Designing a minibinder against lactose-binding lectin l-2

The target is lactose-binding lectin l-2 from Acanthomorphata, possibly a single domain of it: MYLHSIVLCGLLHALALADPLTQTSTNTSTDLQIQQGSCPETWFSHDGRCYQYVGIKKSWADAELHCLSLDANLVSIHNDNENDFIARLIQDFNPGQEYHWIGFTDTHKEGHWMWTDGSQRDFNAWHEGEPNDNRQIEDCVHINFILPSKWNDMRCDSVYQFVCKAR

The starting design is a 66-residue minibinder: DNEELIELFEEFIEEDKEMIEELAGKIKAEKDDEDFDEDKARGLNGMAFFVYAEVKFLEKLIKELQ

Structure prediction before any mutation:
Amino acid sequence: MYLHSIVLCGLLHALALADPLTQTSTNTSTDLQIQQGSCPETWFSHDGRCYQYVGIKKSWADAELHCLSLDANLVSIHNDNENDFIARLIQDFNPGQEYHWIGFTDTHKEGHWMWTDGSQRDFNAWHEGEPNDNRQIEDCVHINFILPSKWNDMRCDSVYQFVCKAR
Amino acid sequence: DNEELIELFEEFIEEDKEMIEELAGKIKAEKDDEDFDEDKARGLNGMAFFVYAEVKFLEKLIKELQ
Repeated sequence: MYLHSIVLCGLLHALALADPLTQTSTNTSTDLQIQQGSCPETWFSHDGRCYQYVGIKKSWADAELHCLSLDANLVSIHNDNENDFIARLIQDFNPGQEYHWIGFTDTHKEGHWMWTDGSQRDFNAWHEGEPNDNRQIEDCVHINFILPSKWNDMRCDSVYQFVCKAR
Repeated sequence: DNEELIELFEEFIEEDKEMIEELAGKIKAEKDDEDFDEDKARGLNGMAFFVYAEVKFLEKLIKELQ
């Protein structure tokens, strides 16, 4: 059954590479675009804010310090459109499906999530069953867990690439 | 006919969704392991992404047949 499905999907992908349909299967929604806009070089614009992809693996704390050195924070995410933009930005720079840090944490008090930039907690995109805080040591958050754009809590000393959001 | 194709694609989508759930279970089990193997989890996550892309592709094909 799974072999049959994988073979069929492989054949459909091969055929679709010569068809405009393949272009749409690899794209995000048409309302999501990666643009530099009015942002500085290497920063990308979304909804009046500037974001930088950082392809260096760091612990969550070191990633936040890196963003701070750029007058930024680890990215905060406040709606579906912003979440999809971040996921697309990551996909464009890292198609290898690696986890990436975002600025959400409960290191200060277990179960009390906050953004490092101090912005309002008004949105989440947890994967089903998350956060589970396995062994009460998973206080930091990354994206692209299992499905695109879904969040998971993880040990803060794991080393991942990340996205900064300008202040 | 289109109805027969749609039913076939819906069956494949159900199979793919079951596979994603199985992969999710393996990824979560690996995350909980004392000896967390990040390379294994990344590989499983990549497979889940691939299968999810197939689901979206099949859903698009069904929409075009309707």

The binder has two helices joined by a loop. Both helices lie against target residues N144 to P148, a largely hydrophobic stretch. Nearby, the target offers an acidic cluster (E130, E138 and D153) and the side chains of Y99, M154 and Y160, while its leucine-rich N-terminal helix meets the binder farther from the loop. Every structure and outcome here is a computational prediction, not a measurement.

Each step edits the binder and is compared with the working design, the best one so far.

1. Swapped into the starting design, E54→N and K60→E leave predicted binding about the same. Binder E54 only grazes target C9, whereas N54 rests against C9 and H13. Binder position 60 has no lasting partner with either charge. The added contact brings no evident benefit, and neither edit is kept.

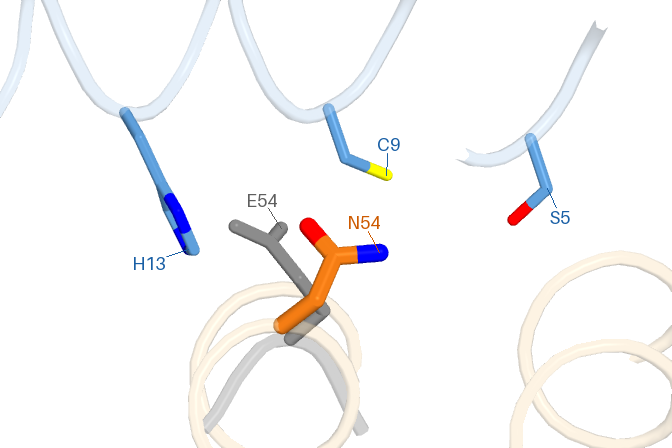
Edit E54→N near target S5, C9 and H13, with the old side chain gray, the new one orange and target residues blue. These views use one predicted model apiece and draw its polar contacts as dashes; a bond that most other predictions lack is treated as absent in the text.

2. The binder with E38→D is predicted to bind more avidly than the working design. In helix 2, E38 lies against target Y160; D38 keeps that contact and adds a hydrogen bond to it. Aspartate has the same charge but is one methylene shorter, which probably places its carboxylate better for the tyrosine. Among other shifts, binder K60 gains a salt bridge to target D19. The edit is carried forward.

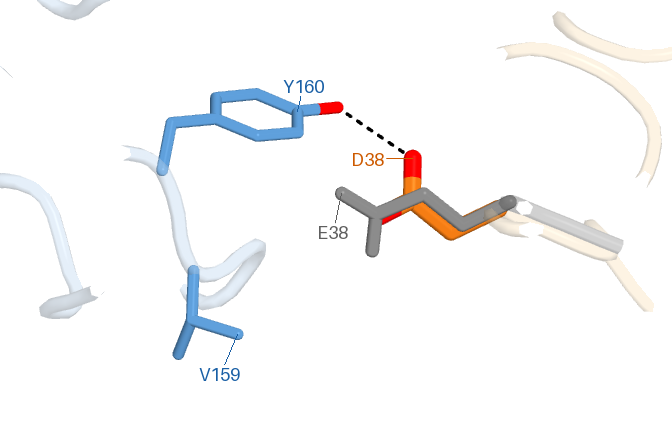
Edit E38→D beside target V159 and Y160.

3. The F36→M edit compromises predicted affinity. Both side chains reach from the binder's loop to target M154, but with methionine, binder D38 loses its hydrogen bond and packing with target Y160. The rigid ring may brace this corner of the binder better than a flexible chain can. F36 stays.

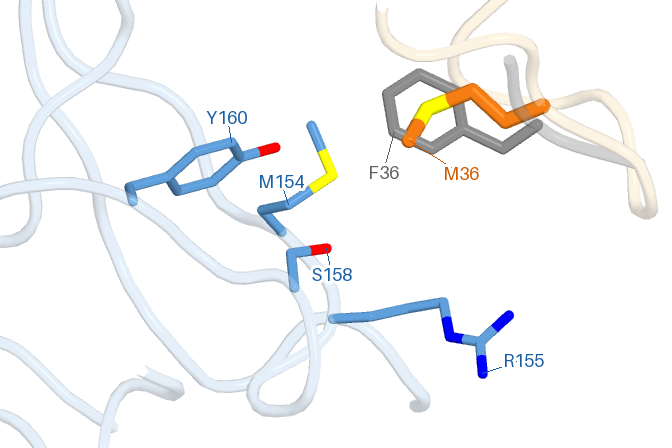
Edit F36→M with target M154, R155, S158 and Y160.

4. Introducing A24→E and F49→N is expected to lower binding sharply. Binder A24 normally touches target I146, and binder F49 spreads across target Q97, N144, I146, L147 and P148. The variant cannot be placed reliably, so its contacts are unknown. Both edits bring polar groups to a largely hydrophobic surface, and either could be responsible. Both are dropped.

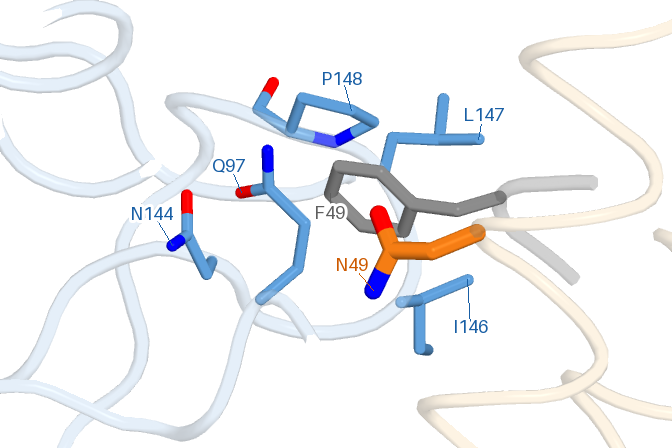
Edit F49→N with target Q97, N144, I146, L147 and P148.

5. The edits here are E34→R and K60→R, and predicted binding holds. Binder position 34, in the loop, gives up a marginal contact with target R135. Binder R60 keeps neither the lysine's salt bridge to target D19 nor its contact with L21, which suggests that these contribute little. Exposed salt bridges often do, because water competes for both partners. The working design is unchanged.

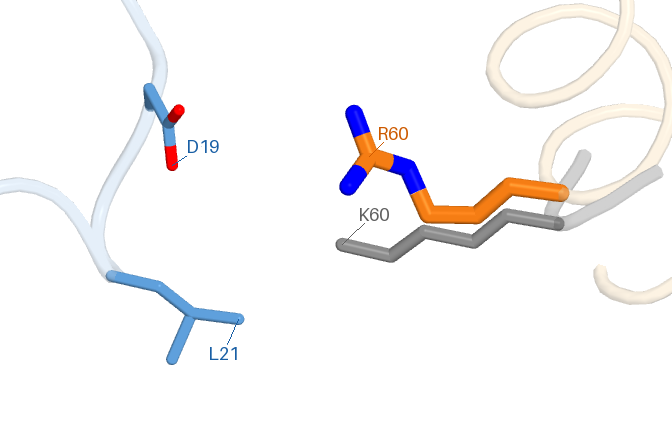
Edit K60→R near target D19 and L21.

6. Swapped into the working design, F49→W severely impairs predicted binding. No dependable bound arrangement emerges to replace the phenylalanine's fit against target Q97, N144 and I146 to P148. Tryptophan is also aromatic and hydrophobic, so the likely problem is that its larger double ring does not fit. F49 is retained.

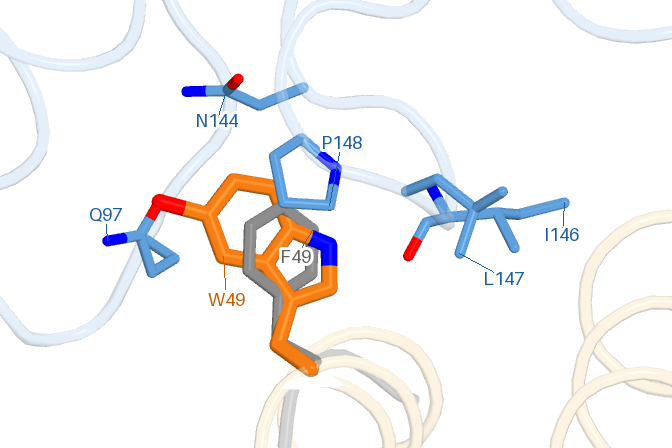
Edit F49→W with target Q97, N144, I146, L147 and P148.

7. The binder with E15→S and N45→V is predicted to bind far less avidly than the working design. Binder E15 merely brushes target H4, but binder N45, in helix 2, hydrogen-bonds to target Y99 and the backbone of N144 and I146. Valine's side chain cannot make such bonds, so it is the likelier cause, although the edits are not separated and the variant's placement is uncertain. Neither is kept.

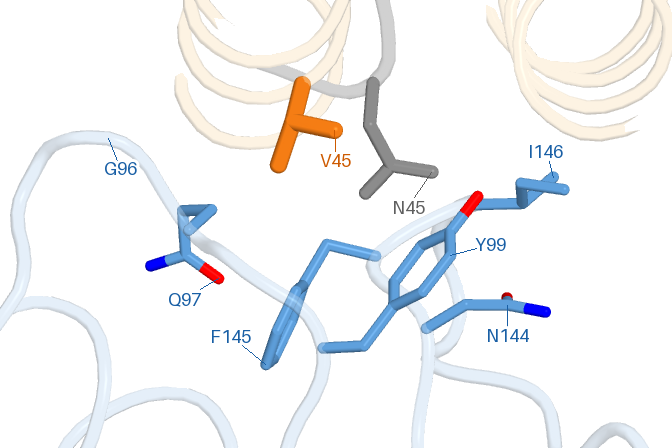
Edit N45→V with target G96, Q97, Y99 and N144 to I146.

8. The E34→I edit spares predicted affinity. Like glutamate, isoleucine at this loop position only skims target R135. Binder M19 gains contact with target Y2, and the bridge from binder K60 to target D19 disappears. With acidic, basic and hydrophobic residues faring alike, position 34 appears permissive. The working design keeps E34.

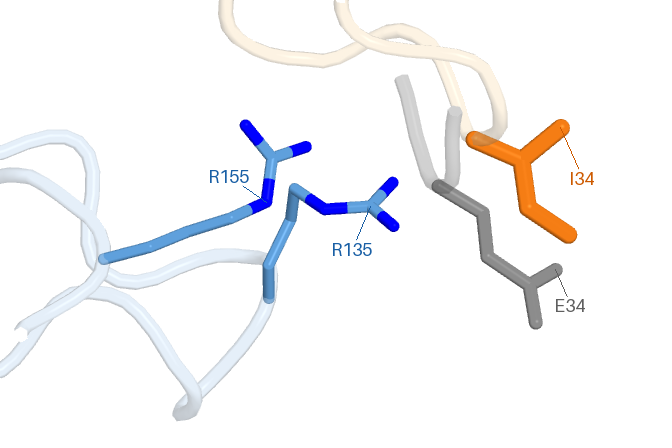
Edit E34→I near target R135 and R155.

9. Introducing K31→L and D38→N is expected to lower binding. Near the end of helix 1, K31 forms salt bridges with target E130, E138 and D153, and hydrogen bonds with N132, N152 and the D153 backbone. Leucine trades this network for packing against target F145 and M154. Binder N38, meanwhile, loses the hydrogen bond to target Y160. Leaving the acidic cluster without its positive partner is plausibly costly, but either edit may contribute. Both are discarded.

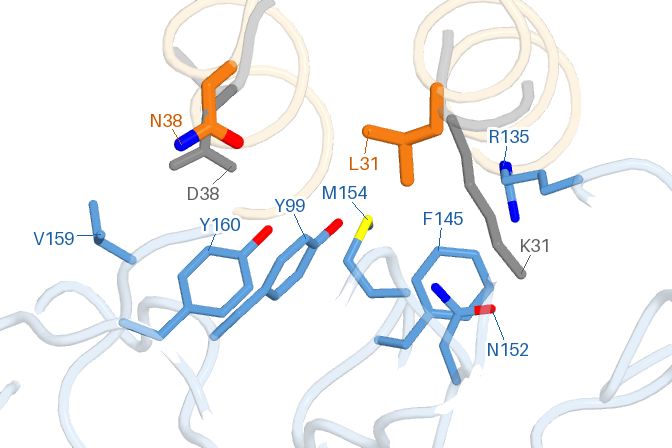
Edits K31→L and D38→N with target residues including F145, N152, M154 and Y160.

10. The edit here is N45→E, and predicted binding worsens greatly. The variant has no trustworthy bound position. Asparagine's amide can both donate and accept hydrogen bonds, which suits target Y99 and the backbone of N144 and I146. Glutamate is longer, charged and unable to donate, so it probably cannot satisfy the same partners. N45 stays.

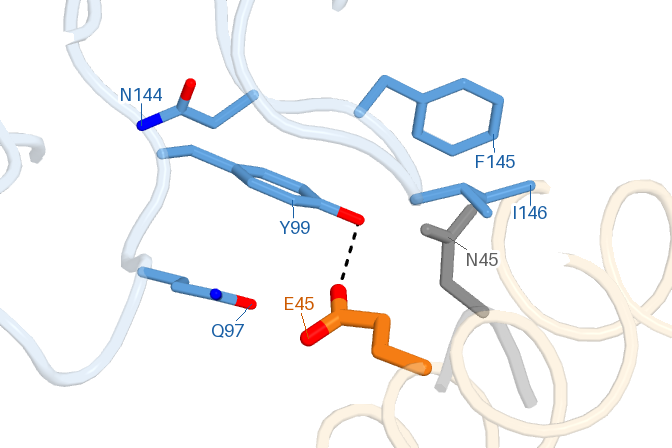
Edit N45→E with target Q97, Y99 and N144 to I146.

11. Swapped into the working design, K28→T and K60→N impair predicted binding. In helix 1, K28 lies along target F145 and I146 and hydrogen-bonds to the backbone of E128. The shorter threonine loses that bond and scarcely reaches the hydrophobic pair. Binder N60 loses target D19 and L21, but that loss is tolerated in step 5, so suspicion falls mainly on position 28. Neither edit is adopted.

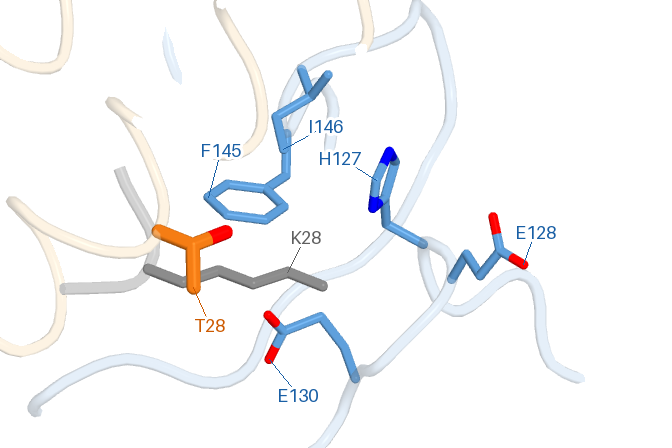
Edit K28→T with target H127, E128, E130, F145 and I146.

12. The binder with R42→Y is expected to bind less avidly than the working design. In helix 2, R42 sits near the like charge of target K57. Tyrosine removes that pairing and leans on target E98 and Y99, but binder D38 loses its hold on target Y160, and binder K60 its salt bridge. The bulky ring may disturb its surroundings more than it helps, and the edit is set aside.

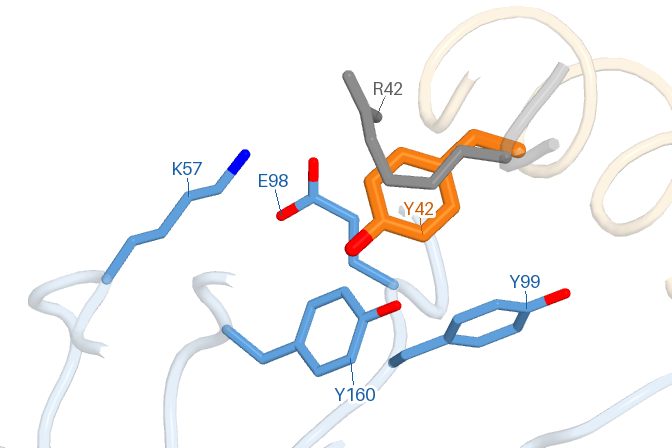
Edit R42→Y with target K57, E98, Y99 and Y160.

13. Together, D33→Q and K60→W compromise predicted affinity. Binder position 33, in the loop, has no regular target contact before or after. Binder W60 still touches target L21 but cannot form the salt bridge to D19. Since other variants lose that bridge harmlessly, the contacts do not explain this result. Both edits are dropped.

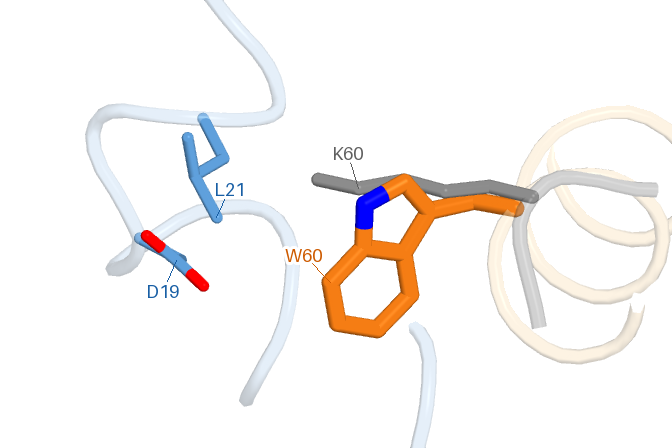
Edit K60→W near target D19 and L21.

14. Introducing F12→W and R42→Q is expected to raise binding. In helix 1, W12 keeps the contact with target H4 and shifts from L8 to V7. Binder Q42 removes the positive charge near target K57, rests against target Y99 and hydrogen-bonds to its backbone. Tyrosine also removes that charge in step 12, so any benefit from glutamine probably involves its slimmer shape and backbone bond. The gain cannot be assigned to either edit alone, and both are carried forward.

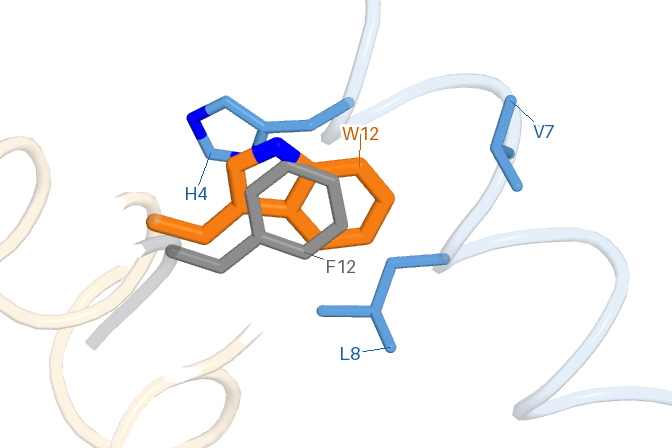
Edit F12→W beside target H4, V7 and L8.

15. The edit here is K60→S, and predicted binding holds. In the current working design, K60, late in helix 2, already lacks a persistent target partner, and serine finds none either. This fits a position at the margin of the interface. The edit is not taken up.

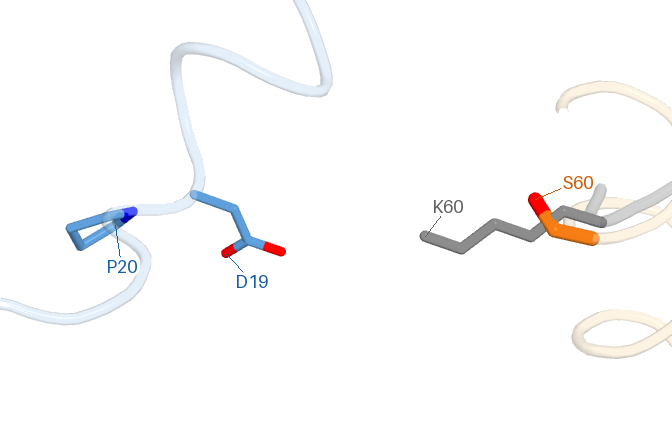
Edit K60→S near target D19 and P20.

16. Swapped into the working design, F36→M and E54→A impair predicted binding. Binder F36 now contacts target M154 and R155, while methionine reaches only M154. Binder position 54 makes only glancing contact with the target's N-terminal helix either way. Elsewhere, binder N45 loses its hydrogen bond to target Y99. The result echoes step 3 and points toward the lost ring, though alanine may contribute. Neither edit is kept.

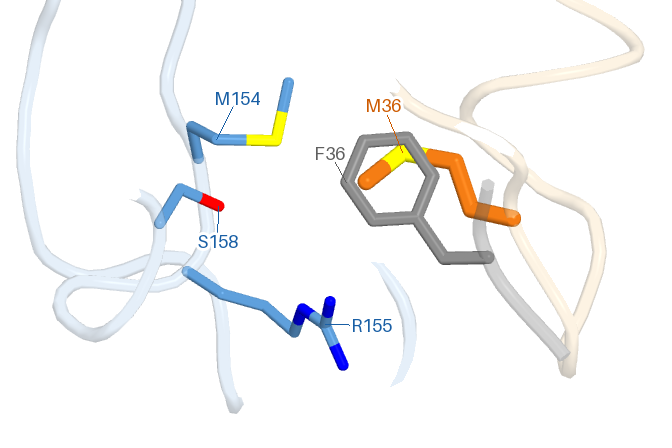
Edit F36→M with target M154, R155 and S158.

17. The binder with N45→H and E54→Y is predicted to bind far less avidly than the working design. Its placement is too uncertain to read new contacts. Histidine can form hydrogen bonds, but its ring may not fit where asparagine meets target Y99, N144 and I146. A large tyrosine replacing the lightly engaged binder E54 could also interfere. Both edits are discarded.

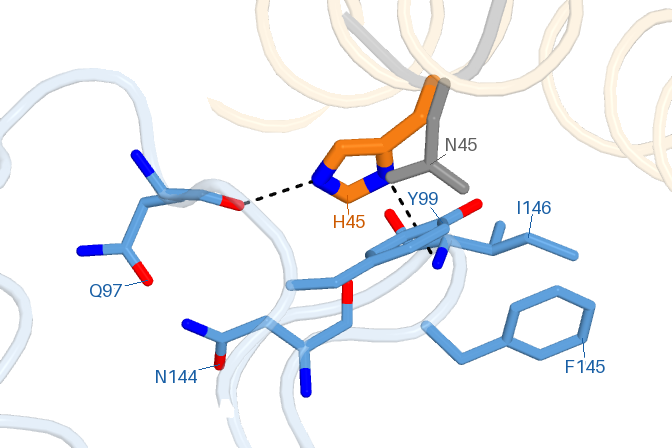
Edit N45→H with target Q97, Y99 and N144 to I146.

18. Together, F49→I and V51→A boost predicted affinity. In helix 2, I49 keeps target Q97, L147 and P148 but gives up N144 and I146, while binder A48 regains target I146. Binder A51 touches target M1, where valine has no stable contact, and binder E54 gains a hydrogen bond to target H4. Smaller nonpolar side chains may let the helix settle more snugly, though neither edit is tested alone. Both are carried forward.

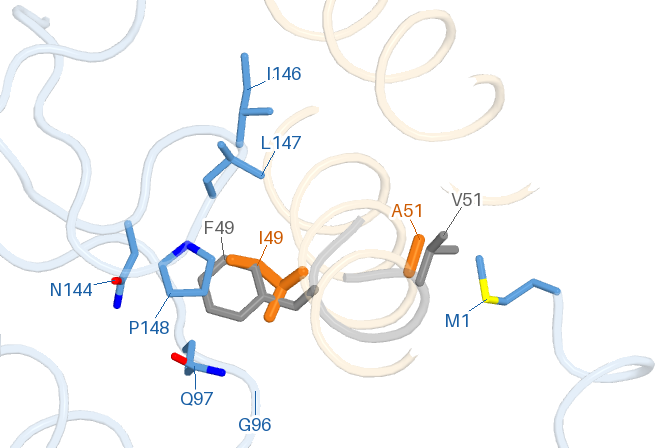
Edits F49→I and V51→A with target residues including M1, Q97, I146, L147 and P148.

The best design overall comes from step 18 and carries F12→W, E38→D, R42→Q, F49→I and V51→A. It is predicted to bind far better than the start, with a confidently modelled interface.

Its sequence is: DNEELIELFEEWIEEDKEMIEELAGKIKAEKDDEDFDDDKAQGLNGMAIFAYAEVKFLEKLIKELQ

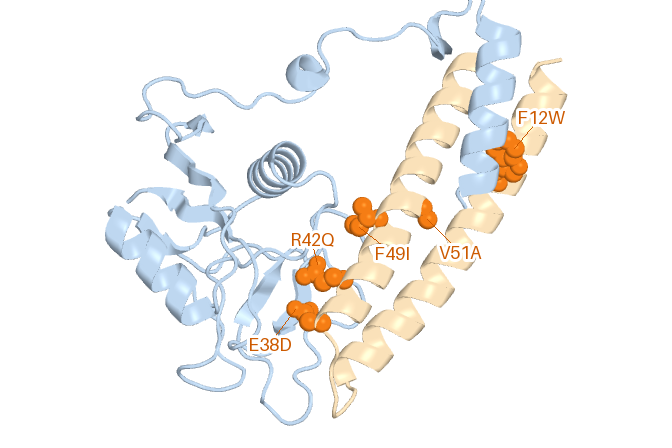
The final complex, with the target pale blue, the binder pale orange and side chains that differ from the start as orange spheres.

The predictions favor a binder that surrounds target F145 to P148 with nonpolar contacts, supplied by binder A24, I27, A48, I49, Y52 and the long chain of K28. Position 49 suits a hydrophobic residue of moderate size: phenylalanine, or isoleucine alongside A51. Next to this packing, they favor asparagine at binder position 45 to bond with the target backbone, and lysine at 31 to meet the acidic cluster.

Around that core, the favored binder has phenylalanine at 36 against target M154 and R155, and aspartate at 38 bonding to target Y160. Binder Q42, against target Y99, and binder W12, on the target's N-terminal helix, are supported as a pair. Binder positions 34 and 60 tolerate several substitutions without predicted gain.

The predictions argue most strongly against replacing binder N45 or putting tryptophan at 49, and also against methionine at 36 and tyrosine at 42. Paired edits further suggest avoiding polar residues at 24 and 49 and the loss of either K28 or K31.